# A helical minibinder for a DNA transformation protein

The target is a DNA transformation protein from Gammaproteobacteria, or one domain of it: MSANQFANSLHDVFSTFGPIHLKRMFGGHGVFSQGKMFALVVSDQLYIKVDAGMKQALEERGYSPFTYVRQGKTIALSYMEAPEEIYDDPDDACDWARQAYAAALAGK

The starting binder has 73 residues: SASERFLRGQYEPFFFVVDDPDVSDEDADRFVTASEREVRAYVERNARRLSPEKRAEYLEDAGNLHTIMRALR

Structure prediction before any mutation:
């Protein structure tokens, strides 16, 4: 699946949560609801915004944060790989999106 | 492709700028402005090699940097 095809599929994935808007960023996308970014797509991988509790829960399940390298060090953003149930169940996608959106509003 | 790799090379330092609490809003803005300038220069230098569609896509990516930076900071 191409990067544009994967990103565009997110409209269906989050259909229960509500309308989303995609903005391109260097081969990926920012995923917005109501003007606030709650997820991002890089290299065909969806990452959702997390607070500390969400981060811990997802790490315990083996999911990884979005990272980049700075001066030889790996730095993690407060975005975690989307758990797989997001793709299988629109109600689960909605629940996770609501939590991600709340985390984005809190500024963490 | 070489163009996609160049653009991602601009993008990786962008994540560094938006994630670092010691980077001021002013310095982050200057970085994003400089990054946009570099991408626009790259597209101009490579205009004959790049399709019109690719040029438009890369310019759109660069134009969204400020919005994405604000959403991440």

The site lies mainly on the target's strands, where M25, F32, M37, F66, Y68, L77 and Y79 offer nonpolar surface alongside the basic K23, R24, R70 and K73. An adjoining target loop carries F26. The binder meets this surface with helices 1 and 3.

All structures and effects on binding described here are computed, not measured. Each trial is compared with the parent sequence, the best design so far, and its edits are kept only after a predicted gain.

1. E to R at position 12 and F to Y at position 15 bring a predicted loss. On binder helix 1, E12 only grazes target Y68, while F15 sits among target M25, F66, Y68 and L77. The variant has no reliable pose, but burying a hydroxyl in such nonpolar surroundings may be costly.

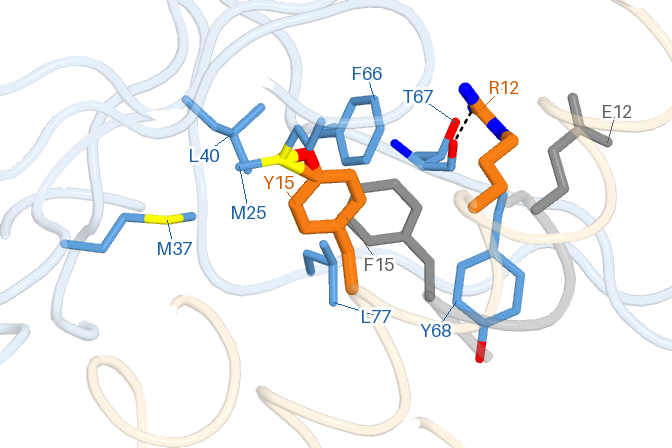
F to Y at 15 and E to R at 12 near target M25, F66 and Y68, with old side chains gray, new ones orange and target residues blue. The close-ups each come from a single predicted structure, whose polar contacts are dashed; only those that persist from model to model count as bonds in the text.

2. N to W at position 64 with A to I at position 71 is predicted to be harmful. In the parent's helix 3, N64 hydrogen-bonds to the backbone of target R24, and A71 rests against target F32 and M37. The new arrangement is uncertain, though losing the amide or crowding a close fit could be responsible.

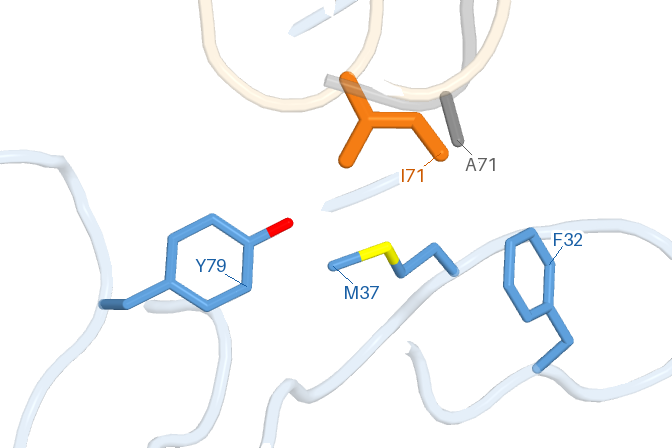
A to I at 71 beside target F32, M37 and Y79.

3. Changing D to N at position 19 and A to G at position 62 gives a predicted loss. Binder D19 lies against target Y68 and L77, while binder A62 has no steady partner. The variant cannot be placed with confidence. Glycine's flexibility might weaken helix 3 even without removing a contact.

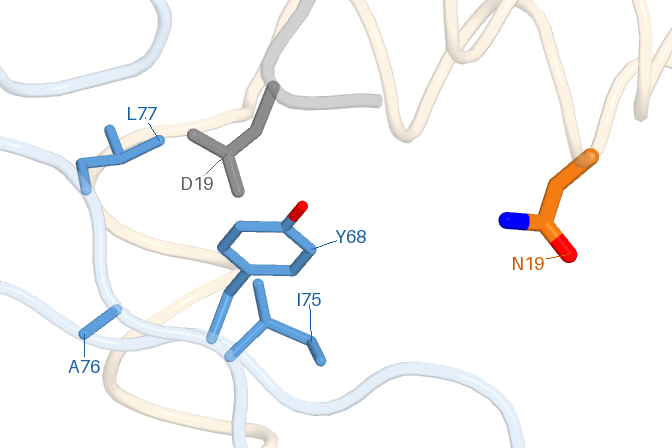
D to N at 19, overlaid on the parent's pose near target Y68, I75 and L77.

4. D to T at position 19 with D to W at position 61 is predicted to be harmless, leaving the parent sequence in place. The threonine keeps target L77 but loses Y68. The tryptophan gives up a salt bridge to target R24 and a hydrogen bond to the F26 backbone, while lying against target R24, M25 and F26. Broader packing may offset the lost polar bonds.

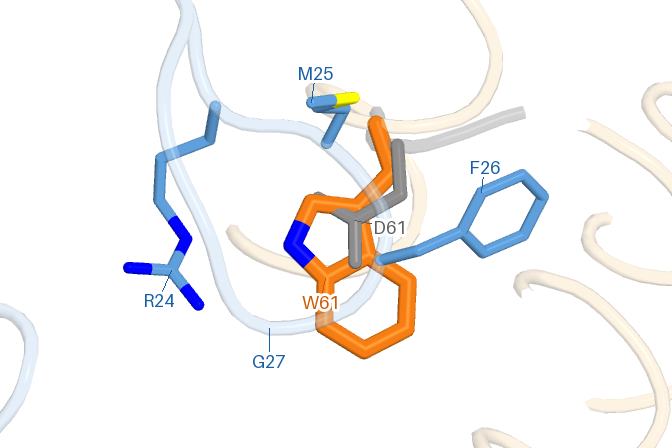
D to W at 61 beside target R24, M25 and F26.

5. Combining D to N at position 19 with A to I at position 71 produces a predicted loss. No dependable pose emerges. Isoleucine may be too bulky beside target F32 and M37, but each edit has already featured in a loss, so neither can be singled out.

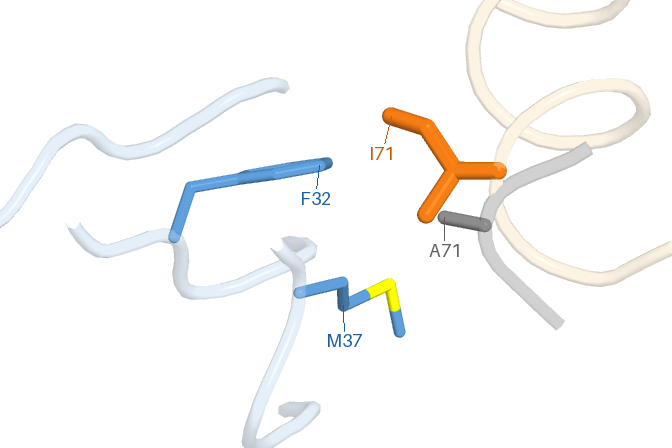
A to I at 71 with target F32 and M37.

6. F to M at position 15 and N to E at position 64 are together predicted to be harmful. The variant's contacts are unresolved. Methionine lacks the ring that meets target F66 and Y68, and glutamate, unlike asparagine, cannot donate a hydrogen bond, which may matter at the backbone of target R24.

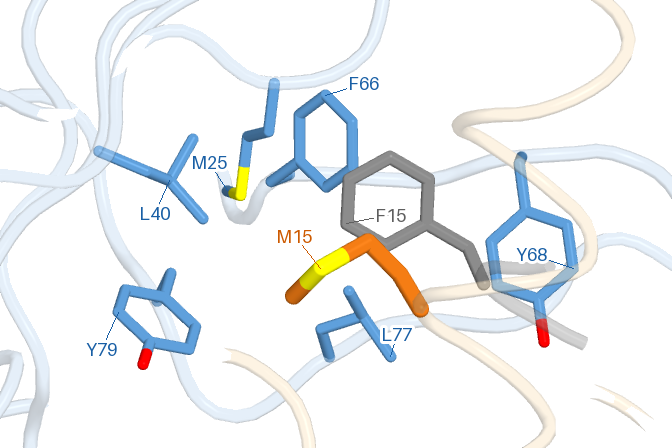
F to M at 15 among target M25, F66, Y68 and L77.

7. Pairing F to M at position 15 with E to L at position 60 yields a predicted loss. Binder E60 touches target R24 in the parent, and leucine removes its complementary charge. Although the pose is doubtful, a second loss with methionine suggests that nonpolar character alone is insufficient at position 15.

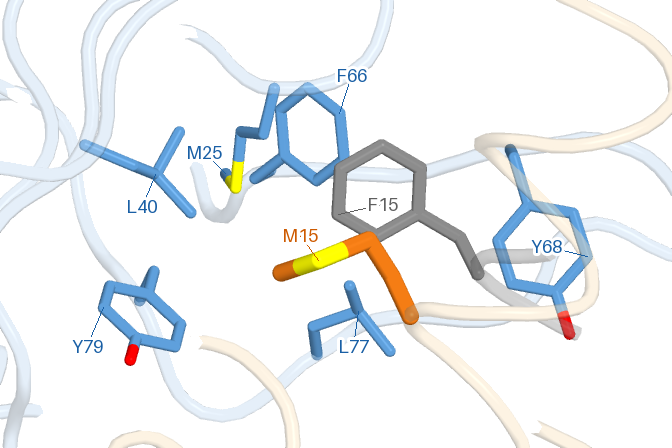
F to M at 15 with target L40, F66, Y68 and Y79.

8. E to R at position 57 with L to A at position 65 is predicted to be harmful. In the parent, these helix 3 residues touch target R24 and F26, respectively. The complex is not reliably modelled, but the new arginine could repel R24, and alanine could leave the F26 ring less covered.

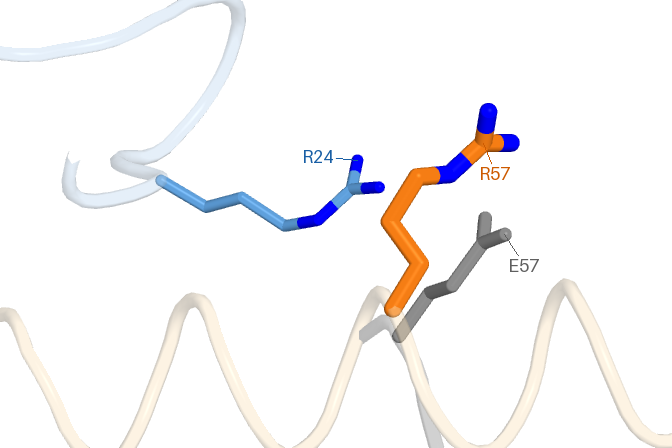
E to R at 57 beside target R24.

9. A to F at position 62 and A to V at position 71 lead to a predicted loss. Of the two alanines, only binder A71 has steady partners, target F32 and M37, and the variant's placement is unclear. Valine, like isoleucine, branches close to the backbone and may suit neither the helix nor the available space.

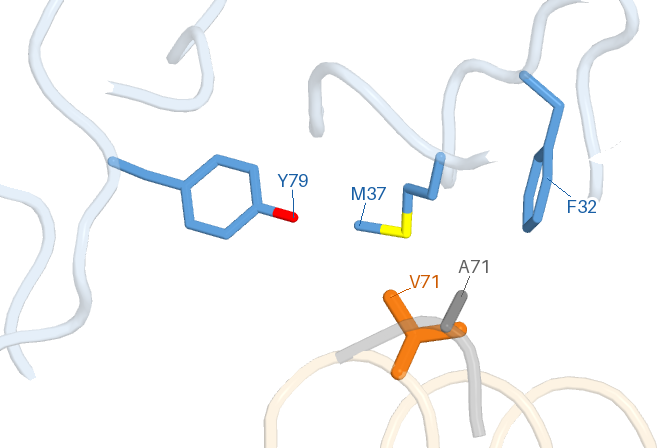
A to V at 71 near target F32, M37 and Y79.

10. Editing F to S at position 16 and I to K at position 68 is predicted to be harmful. Binder F16 leans on target Y68 and R70, and binder I68 on target M25 and F32. No trustworthy pose results, plausibly because two nonpolar contacts are exchanged for a small polar group and a charge.

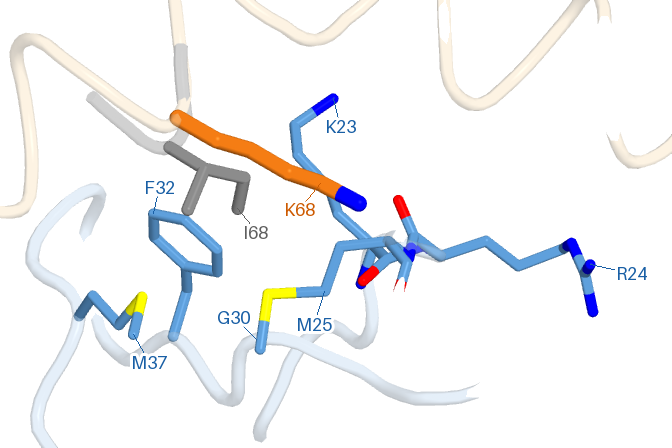
I to K at 68, overlaid on the parent's pose near target M25, F32 and M37.

11. R to V at position 8 with D to R at position 61 registers a predicted loss. Binder R8 has no consistent contact, whereas binder D61 pairs with target R24. The new geometry is uncertain. Since tryptophan is tolerated at 61 in trial 4, charge repulsion seems a likelier cause than size.

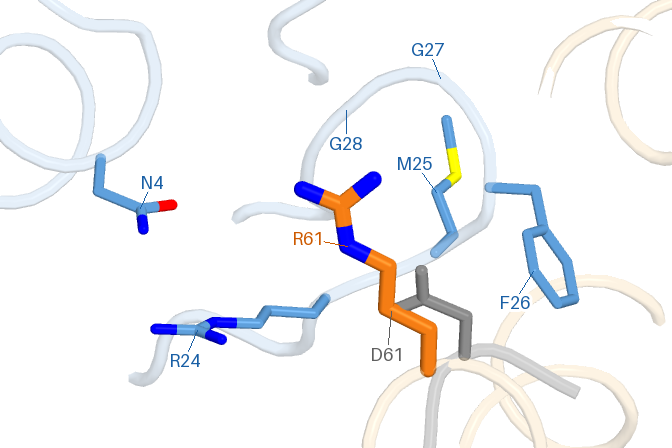
D to R at 61 near target R24, F26 and G27.

12. Y to R at position 11 and P to E at position 13 bring a predicted gain, and both enter the parent sequence. Binder R11 keeps the packing against target F26 and adds a hydrogen bond to its backbone. Binder E13 forms a salt bridge with target R70, where proline had no steady contact, and binder N64 now reaches target K23. Removing proline may also steady helix 1, though the two edits' contributions cannot be separated.

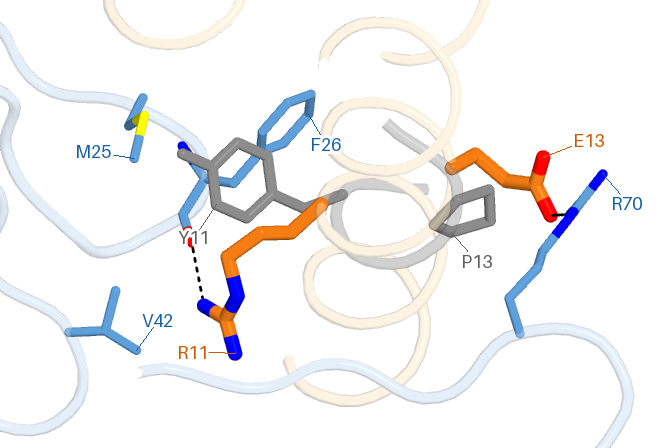
Y to R at 11 and P to E at 13 with target F26, V42 and R70.

13. Q to K at position 10 with F to Q at position 15 is predicted to be very harmful. In the new parent, Q10 touches target F26, and F15 nestles among target M25, L40, F66, Y68 and L77. The variant lacks a credible pose; a polar amide is probably a poor occupant of that hydrophobic pocket.

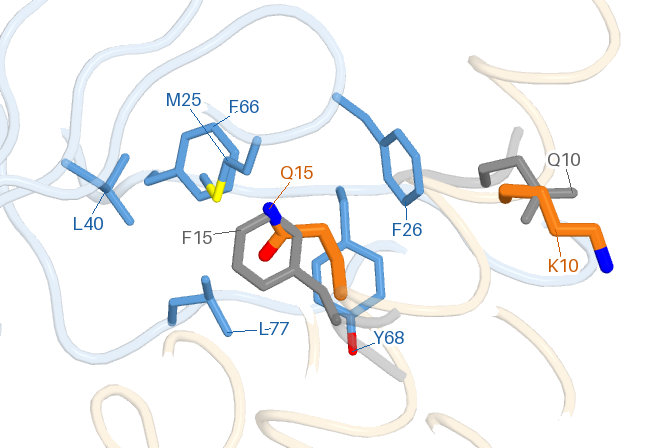
F to Q at 15 and Q to K at 10 near target M25, F26, F66 and Y68.

14. L to K at position 65 and I to Y at position 68 cause a large predicted loss. Binder L65 covers target F26, and binder I68 meets target M25 and F32. Their replacements cannot be located reliably, but a charge and a bulky phenol may both fit badly on this nonpolar surface.

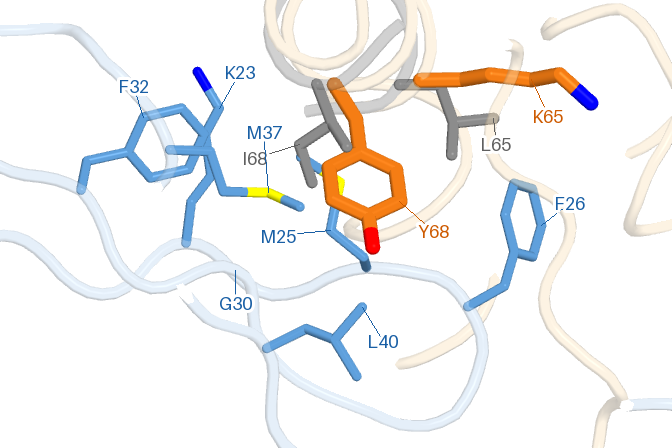
I to Y at 68 and L to K at 65 near target M25, F26 and F32.

15. F to G at position 15 with T to Q at position 67 is predicted to be strongly harmful. Binder T67 touches target K23 in the parent, and the variant's contacts are unknown. Glycine at 15 would presumably empty the hydrophobic pocket and loosen helix 1.

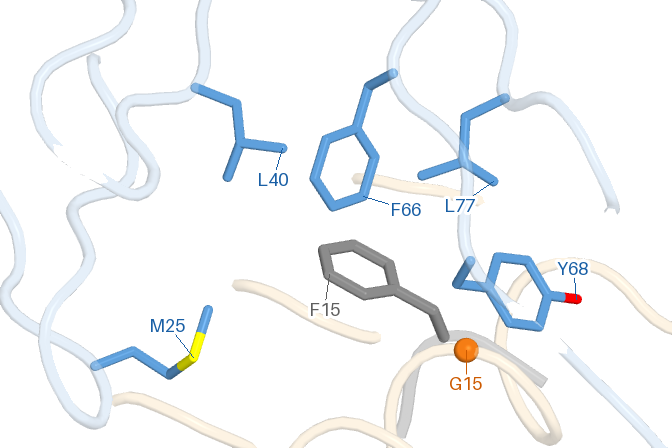
F to G at 15 among target M25, L40, F66, Y68 and L77.

16. E to I at position 57 with D to E at position 61 is predicted to be helpful, and both edits are kept. Binder I57 still touches target R24, while the salt bridges from positions 57 and 61 give way to one from binder E60. The longer E61 lies along target R24, M25 and F26, keeping the parent's hydrogen bond to the G27 backbone but losing that to F26. One well-placed salt bridge amid good packing may be enough for R24.

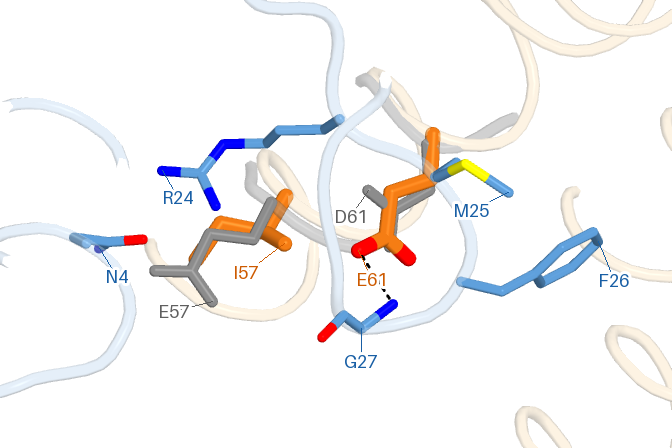
D to E at 61 and E to I at 57 beside target R24, M25, F26 and G27.

17. D to G at position 19 and V to L at position 39 give a large predicted gain and are retained. On binder helix 2, leucine settles against target F26, which valine only brushes. Glycine largely gives up the contact with target L77, perhaps letting the end of helix 1 adjust. Binder F15 gains target V42, binder F16 meets target K73, and binder D20 forms a salt bridge with that lysine. Meanwhile F16 leaves target Y68, and binder I68 and A71 leave target F32.

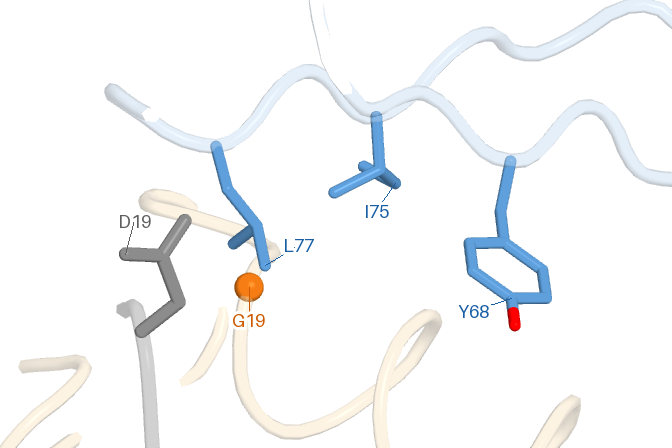
D to G at 19 near target Y68, I75 and L77.

The best design carries R11, E13, G19, L39, I57 and E61, with a confidently modelled interface and a large predicted gain over the start: SASERFLRGQREEFFFVVGDPDVSDEDADRFVTASERELRAYVERNARRLSPEKRAIYLEEAGNLHTIMRALR

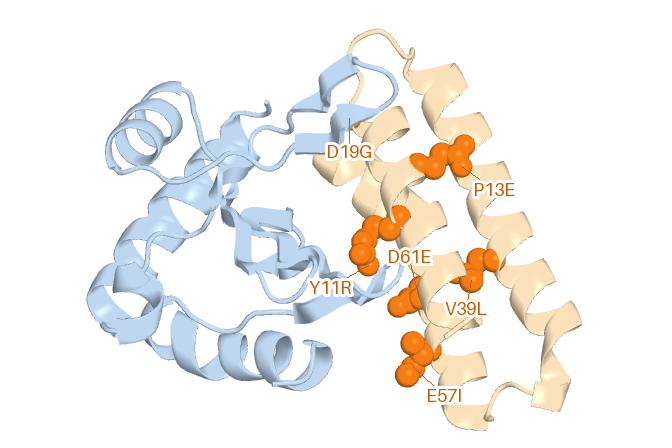
The final complex, with the target pale blue, the binder pale orange and side chains that differ from the start as orange spheres.

Because every trial pairs two edits, preferences at single positions are inferences. The predictions favor phenylalanine at binder position 15, in the pocket formed by target M25, L40, V42, F66, Y68 and L77. They also favor surrounding target F26 with binder L7, F14, L39 and L65, while binder I68, a small A71 and L72 cover target M37.

Around this nonpolar core, the favored design uses R11, E61 and N64 to hydrogen-bond to the target backbone. Its acids face basic target residues: E60 pairs with R24, and D20 and D22 with K73. The predictions argue against replacing binder F15, placing branched side chains at 71, shrinking the hydrophobic residues at 16 and 65, or putting positive charge at 57, 61, 65 or 68.